Designing a minibinder against a DUF3761 domain-containing protein

The starting design was an 89-residue helical minibinder, modelled against a DUF3761 domain-containing protein from Chromatiaceae. All structures and binding outcomes here were computed, not measured in a laboratory.

Target sequence: MRRFTLVFQLLAAWSILLLADPVWSDPKPHPMIKYGRCPSSYRVSGDYCVPSSRSAFAVEKRGRCPSGYFVSGDYCVAGSRARMAIPKVGRCPSGWTVSGDYCLERR

Starting binder: QKLSKKEKRKLKKVKKIMKKAQKLYDQLVKLLEQKGPSKKQKRQIKRIVKKLYKILKKAIKKYPNFVPSKMWYYYYVVLQFYEFYKKKQ

Co-folded model of the target and the binder:
């Protein structure tokens, strides 16, 4: 409880809230290009894999899946504590963590 | 820590771009989730993808230190579609 007053650089803690980005508190599933077998719970729709209401966030599998993800079809599906992952092309964005061929969103 | 006046201006510009990108992205996702899109709707998808790619790429190149995680995410999602449609031409 006293840590809340110490973290009352809480106007500075707005920086922490911004780092947590409330729009991305949980990874949100999205449509993806179908590069083979869609992940479990996704619907095949022409050239796309389309999430259902029960779908977890997923990304294209590029070699080994990133930390916190598991293989499903030709994709990596986020576990319950997984961070947002994007493909690593060159260097990861500032503050993001390298995980194989992916960049994980900073906490 | 306080942002400088120059940094505040850059952040404001990125936020404006992100607001425009959010509207286009929501339209894109809605179209992609439809079953049996019309030929007109398929053309609209391609147009939205191209526009999103261009505005997001430009913002990331111009303001890389001010790009929120959501913009990086939108960029890489859209890039997959952009590259897919470029190969189909």
């Amino acid at each position: 409880m006293r840590r809340f007053t110490l973290v009352f650089q809480l106007l500075a803690a707005w920086s922490i809230l911004l780092l947590a980005d409330p729009v991305w508190s949980d990874p949100k599933p999205h449509p993806m290009i179908k590069y083979g077998r869609c992940p479990s719970s996704y619907r095949v729709s022409g050239d796309y894999c389309v999430p259902s209401s029960r779908s977890a966030f997923a990304v294209e599998k590029r070699g080994r899946c990133p930390s916190g993800y598991f293989v499903s079809g030709d994709y990596c599906v986020a576990g319950s504590r997984a961070r947002m992952a994007i493909p690593k092309v060159g260097r990861c964005p500032s503050g993001w963590t390298v995980s194989g061929d992916y960049c994980l969103e900073r906490r | 820590q306080k942002l400088s006046k120059k940094e505040k201006r850059k952040l404001k510009k990125v936020k404006k771009i992100m607001k425009k990108a959010q509207k286009l992205y929501d339209q894109l996702v809605k179209l992609l989730e439809q079953k049996g899109p019309s030929k007109k709707q398929k053309r609209q998808i391609k147009r939205i993808v191209k526009k999103l790619y261009k505005i997001l790429k430009k913002a990331i190149k111009k303001y890389p230190n001010f790009v929120p995680s959501k913009m990086w995410y939108y960029y890489y999602v859209v890039l997959q579609f952009y590259e897919f449609y470029k190969k189909k031409q």

The binder's third helix supplied most of the interface. Its Ser69 and Trp72 sat by target Trp96, its Tyr76 lay against target Ile86, Pro87 and Val89, and its Phe81 and Phe84 met target Ile33. The end of the first helix and the following loop reached target Pro31, Arg43, Tyr48 and Val50. Each round began from the best sequence so far, the working design.

Round 1 tried Y74L+Y76F in the third helix, which per the model probably did not alter affinity. Binder Tyr74 had only grazed target Trp24, and Leu74 made no lasting contact. Phe76 kept the tyrosine's contacts with target Ile86, Pro87 and Val89, suggesting that the hydroxyl mattered little on this nonpolar patch. Neither replacement was kept.

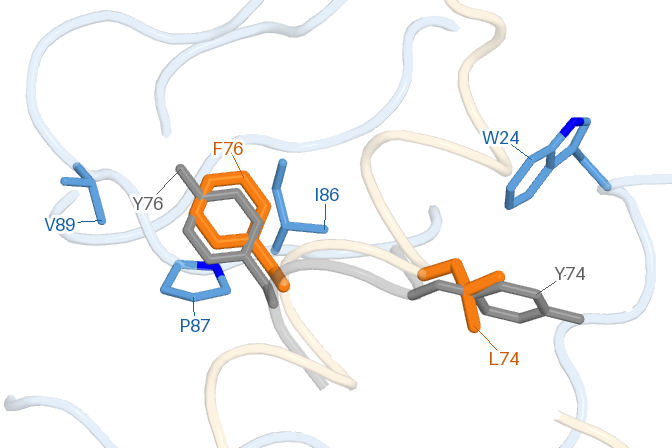
Y74L+Y76F near target Trp24, Ile86, Pro87 and Val89, with old side chains gray, new ones orange and target residues blue. Only one of the repeated predictions is pictured each time, with dashes for its possible hydrogen bonds; the discussion ignores those that don't recur across predictions.

Round 2 tested E33L+F81W, and all told, this variant was predicted to bind far more weakly. In the first helix, Leu33 traded a backbone hydrogen bond to target Arg43 and contact with Val50 for target Pro31 and Pro51. Binder Phe81 had touched target Pro31, Met32, Ile33 and Tyr48, whereas Trp81 kept only Ile33. The larger ring may have fitted poorly, but either replacement could have caused the loss.

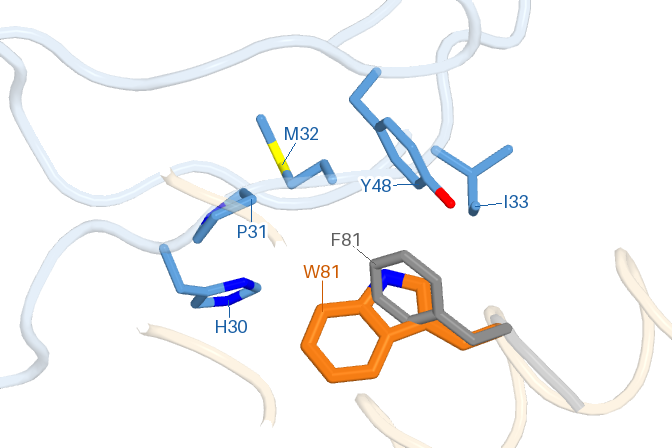
F81W among target His30, Pro31, Met32, Ile33 and Tyr48.

Carrying P37R+S69N in round 3, the binder was predicted to be stronger than the working design. Loop residue Pro37 had made no stable contact, while Arg37 hydrogen-bonded to the backbone and side chain of target Ser45 and leaned on Tyr48. Binder Asn69 kept serine's hydrogen bond to target Glu105 and added one to Trp96, as suits an amide that can both donate and accept. Binder Lys35 also gained a backbone bond to target Ser45. These polar links plausibly explained the gain, and both replacements were carried forward.

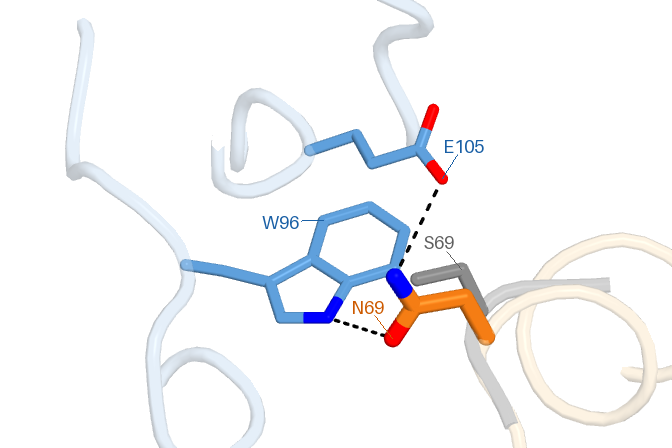
S69N beside target Trp96 and Glu105.

Round 4 brought W72Y+F81N, which the model suggested left affinity about the same. Tyr72 retained contact with target Pro93 and also met Trp96. Asn81 gave up target Met32 and Ile33 but hydrogen-bonded to Tyr48. The binder shifted, and its Gln80 gained a hydrogen bond to target Glu60, so new contacts may have offset the lost nonpolar ones. The working design stood.

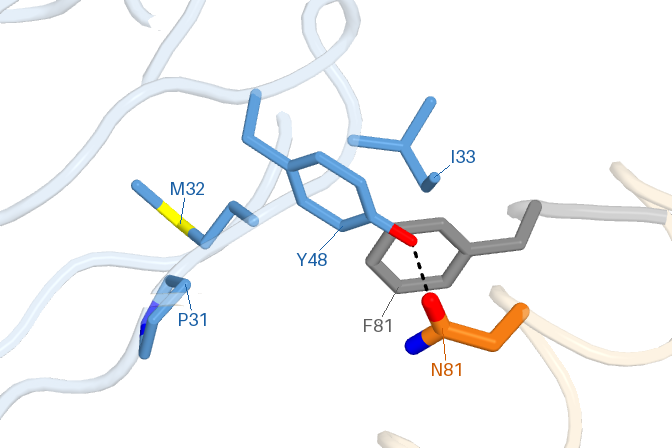
F81N with target Pro31, Met32, Ile33 and Tyr48.

The round 5 variant, N69Y+Y76F, was computed to bind more weakly. Tyr69 spread over target Val23, Met84, Trp96 and Glu105 but lost asparagine's hydrogen bonds, while Phe76 still met target Ile86 and Val89. Since Y76F had been part of a neutral pair earlier, position 69 was the likelier cause, with extra bulk apparently a poor exchange for hydrogen bonding.

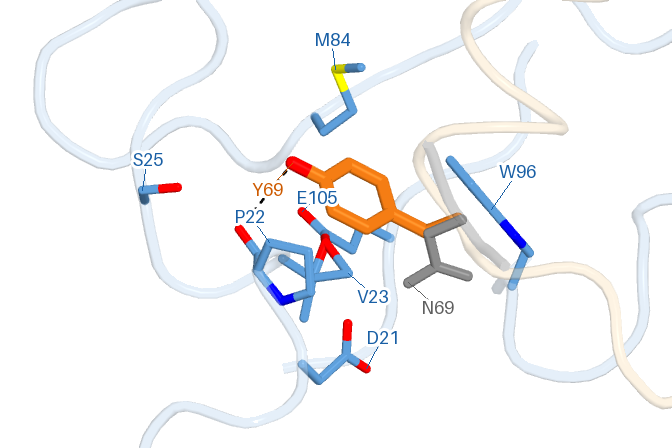
N69Y amid target Val23, Met84, Trp96 and Glu105.

With N69T+K70F in round 6, the binder was expected to be weaker than the working design. Thr69 held the hydrogen bond to target Glu105 but not the one to Trp96. Phe70 touched target Trp24, as lysine had, and also Asp21, an acidic neighbor that offers a nonpolar ring little. The binder moved as well, so the cause could not be narrowed down.

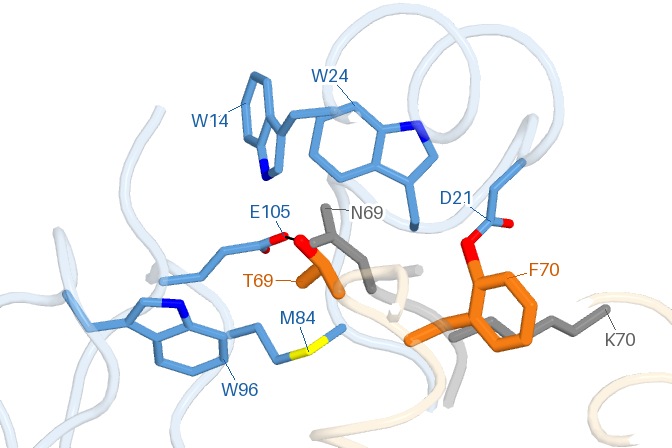
N69T+K70F near target Asp21, Trp24, Trp96 and Glu105, with the old binder laid onto the new pose.

Round 7 introduced E33D+F81Y, which per the model probably lowered affinity. Asp33 swapped the backbone hydrogen bond to target Arg43 for a salt bridge and stayed against Val50. Tyr81 bonded to the backbone of target Pro31 and kept Ile33, but left Met32 and Tyr48. Satisfying the new hydroxyl may have drawn the ring away from a better position.

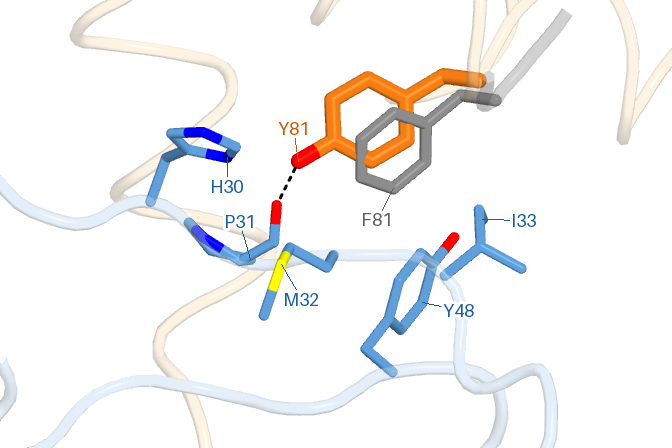
F81Y alongside target Pro31, Met32, Ile33 and Tyr48.

In round 8, the V77P+Q80M variant was predicted, overall, to bind more weakly. Pro77 touched target His30 as valine had, but proline lacks a backbone NH and tends to distort helices. Binder Gln80 had hydrogen-bonded to the backbone of target Ile33 and rested against Ile33 and Tyr35, whereas Met80 merely brushed target Arg62 in a shifted pose. Helix strain and the lost bond were both plausible causes.

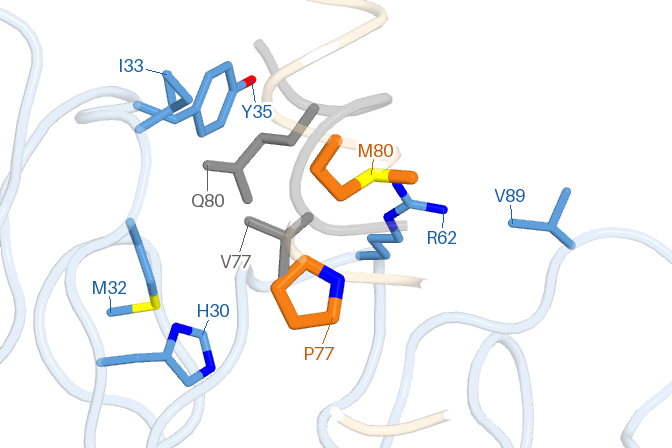
V77P+Q80M with target His30, Ile33, Tyr35 and Arg62.

Carrying K35E+F81Q in round 9, the binder was modelled as about equal to the working design, which was retained. Glu35 lost the backbone bond to target Ser45. Gln81 let go of target Met32 but stayed against Ile33 and Tyr48, hydrogen-bonding to the latter. As in round 4, an amide that engaged this tyrosine seemed an acceptable substitute for the ring.

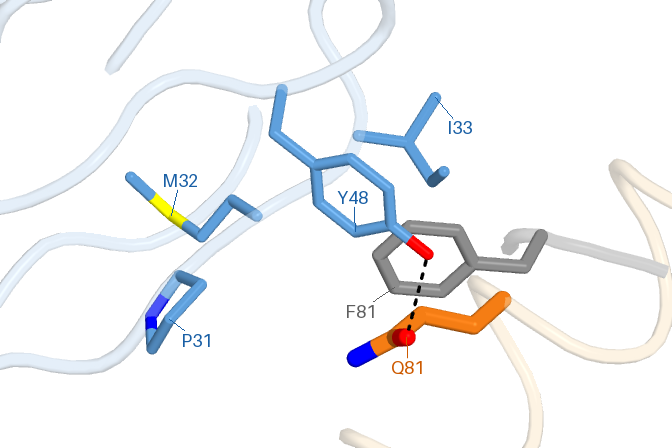
F81Q among target Pro31, Met32, Ile33 and Tyr48.

Round 10 tried F84L+Y85F near the end of the third helix, and the model indicated a large drop in affinity. Leu84 kept target Ile33 but no longer reached Asp47. Phe85, lacking a hydroxyl, lost the hydrogen bond to target Tyr48 and scarcely met it. Binder Gln80 also lost its bond to the backbone of target Ile33, so the damage may have extended beyond the replaced positions.

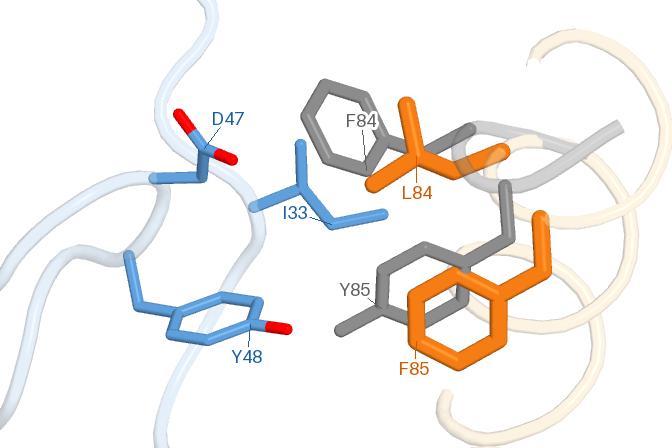
F84L+Y85F beside target Ile33, Asp47 and Tyr48.

All told, the K35R+R37P variant of round 11 was predicted to bind no differently, and it was not adopted. Both loop positions lost their hydrogen bonds to target Ser45, Arg35 came close to the like-charged target Arg43, and the binder shifted. These unfavorable-looking contacts did not explain the tie, which cautioned against crediting round 3 to Arg37 alone.

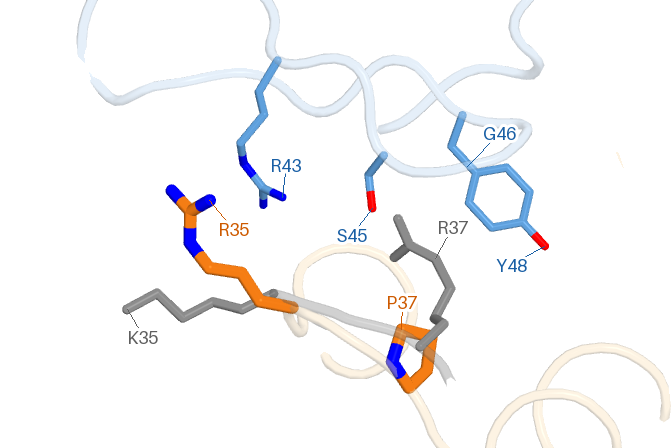
K35R+R37P near target Arg43, Ser45, Gly46 and Tyr48.

With V77T+F81H in round 12, the binder was computed to be weaker than the working design. Thr77 still met target His30, and His81 kept target Ile33 and Tyr48 while losing Met32. Both replacements added polarity without gaining a hydrogen bond to the target, unlike the amides tried at 81, so the cost of shedding water may have gone unpaid.

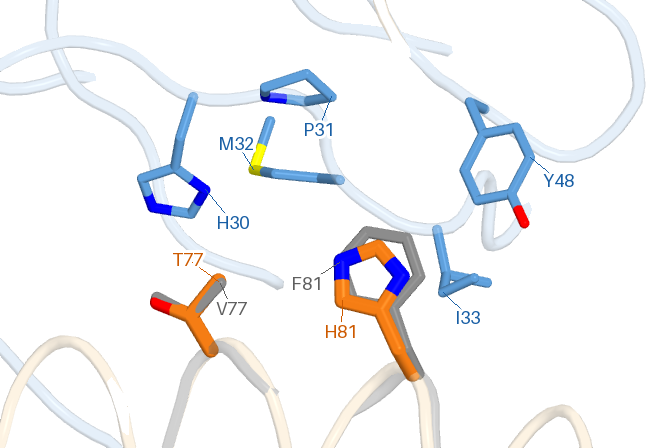
V77T+F81H with target His30, Met32, Ile33 and Tyr48.

Round 13 tested K35T+Y76V, which per the model probably reduced affinity. Thr35 preserved the backbone bond to target Ser45. Val76 stayed against target Ile86 but touched Pro87 instead of Val89. A short, beta-branched side chain covers less surface and suits a helix less well than tyrosine, making position 76 the more likely source of the loss.

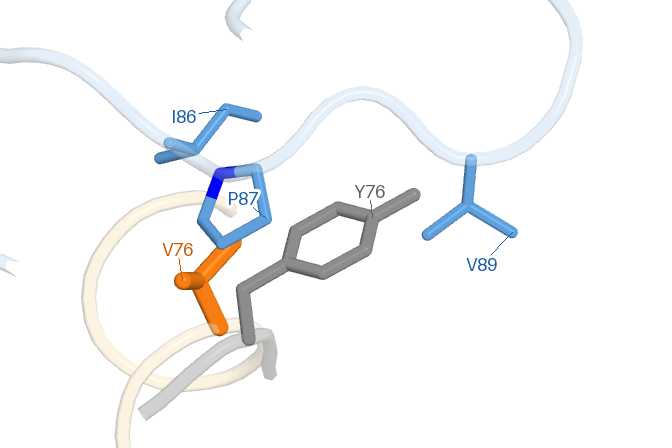
Y76V beside target Ile86, Pro87 and Val89.

The round 14 variant, N69S+Y85L, was expected to bind about as well as the working design, which stayed in place. Ser69 touched target Trp96 and Glu105 without asparagine's hydrogen bonds, and Leu85 lost the bond to target Tyr48. In the shifted pose, however, binder Lys70 gained a salt bridge to target Glu105 and contacts with Ser25 and Met84, which may have compensated.

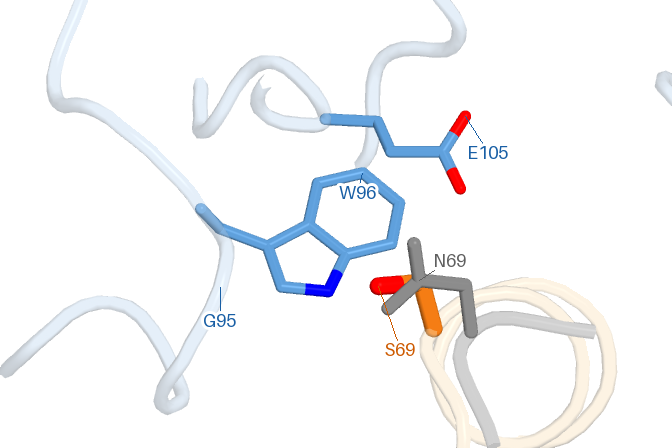
N69S near target Gly95, Trp96 and Glu105, with the old binder laid onto the new pose.

Carrying R37I+F84I in round 15, the binder was predicted to be far weaker than the working design. Ile37 kept target Tyr48 but lost the bonds to Ser45, and Ile84 kept target Ile33 but lost Asp47. The pose changed, and binder Lys88 lost its salt bridge to that aspartate. Other replacements at 37 and 85 had appeared in ties, so rounds 10 and 15 together pointed to Phe84, although it was never replaced alone.

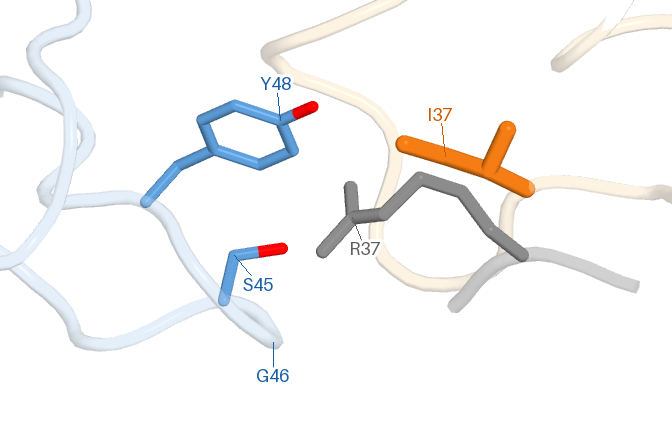
R37I alongside target Ser45, Gly46 and Tyr48.

Round 16 introduced V29N+Y73V, which per the model probably boosted affinity. In the first helix, Asn29 touched target Pro31 as valine had. Binder Tyr73 had lain against target Trp24 and Met84, while Val73 settled against target Pro27, Phe57 and Ile86. Binder Met18 and Pro68 gained contacts with target Val23 and Trp24, respectively, and binder Lys70 bonded to the backbone of target Pro22. The smaller residue at 73 may have allowed a closer fit, though its effect was not isolated. Both replacements were kept.

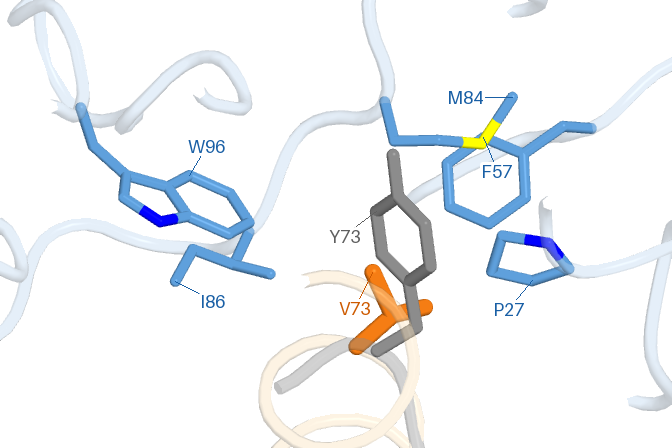
Y73V among target Pro27, Phe57, Met84 and Ile86, with the old binder laid onto the new pose.

The best design overall carried V29N+P37R+S69N+Y73V. It was predicted to bind far better than the start, with a confidently modelled interface.

Final binder: QKLSKKEKRKLKKVKKIMKKAQKLYDQLNKLLEQKGRSKKQKRQIKRIVKKLYKILKKAIKKYPNFVPNKMWVYYYVVLQFYEFYKKKQ

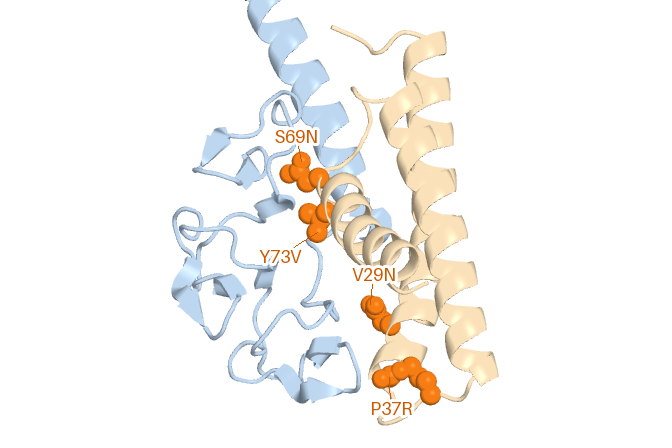
The final complex, with the target pale blue, the binder pale orange and the V29N+P37R+S69N+Y73V side chains as orange spheres.

Taken together, the predictions favored a binder helix with a largely nonpolar face and polar anchors around it. They favored Phe84 against target Ile33 and Asp47, with binder Lys88 pairing with that aspartate, and an aromatic ring at 76 over target Ile86 and Val89. A compact valine at 73, introduced with Asn29, suited target Pro27, Phe57 and Ile86. Binder position 81 accepted phenylalanine or an amide bonded to target Tyr48. The preferred anchors were Asn69 at target Glu105, Gln80 at the backbone of target Ile33 and Arg37 at target Ser45, although shifted poses sometimes did without them.

The predictions argued against aliphatic residues at binder position 84, valine at 76, tyrosine at 69, proline or threonine at 77, and tryptophan, tyrosine or histidine at 81. Because every replacement came with a partner, each of these single-position preferences remained an inference.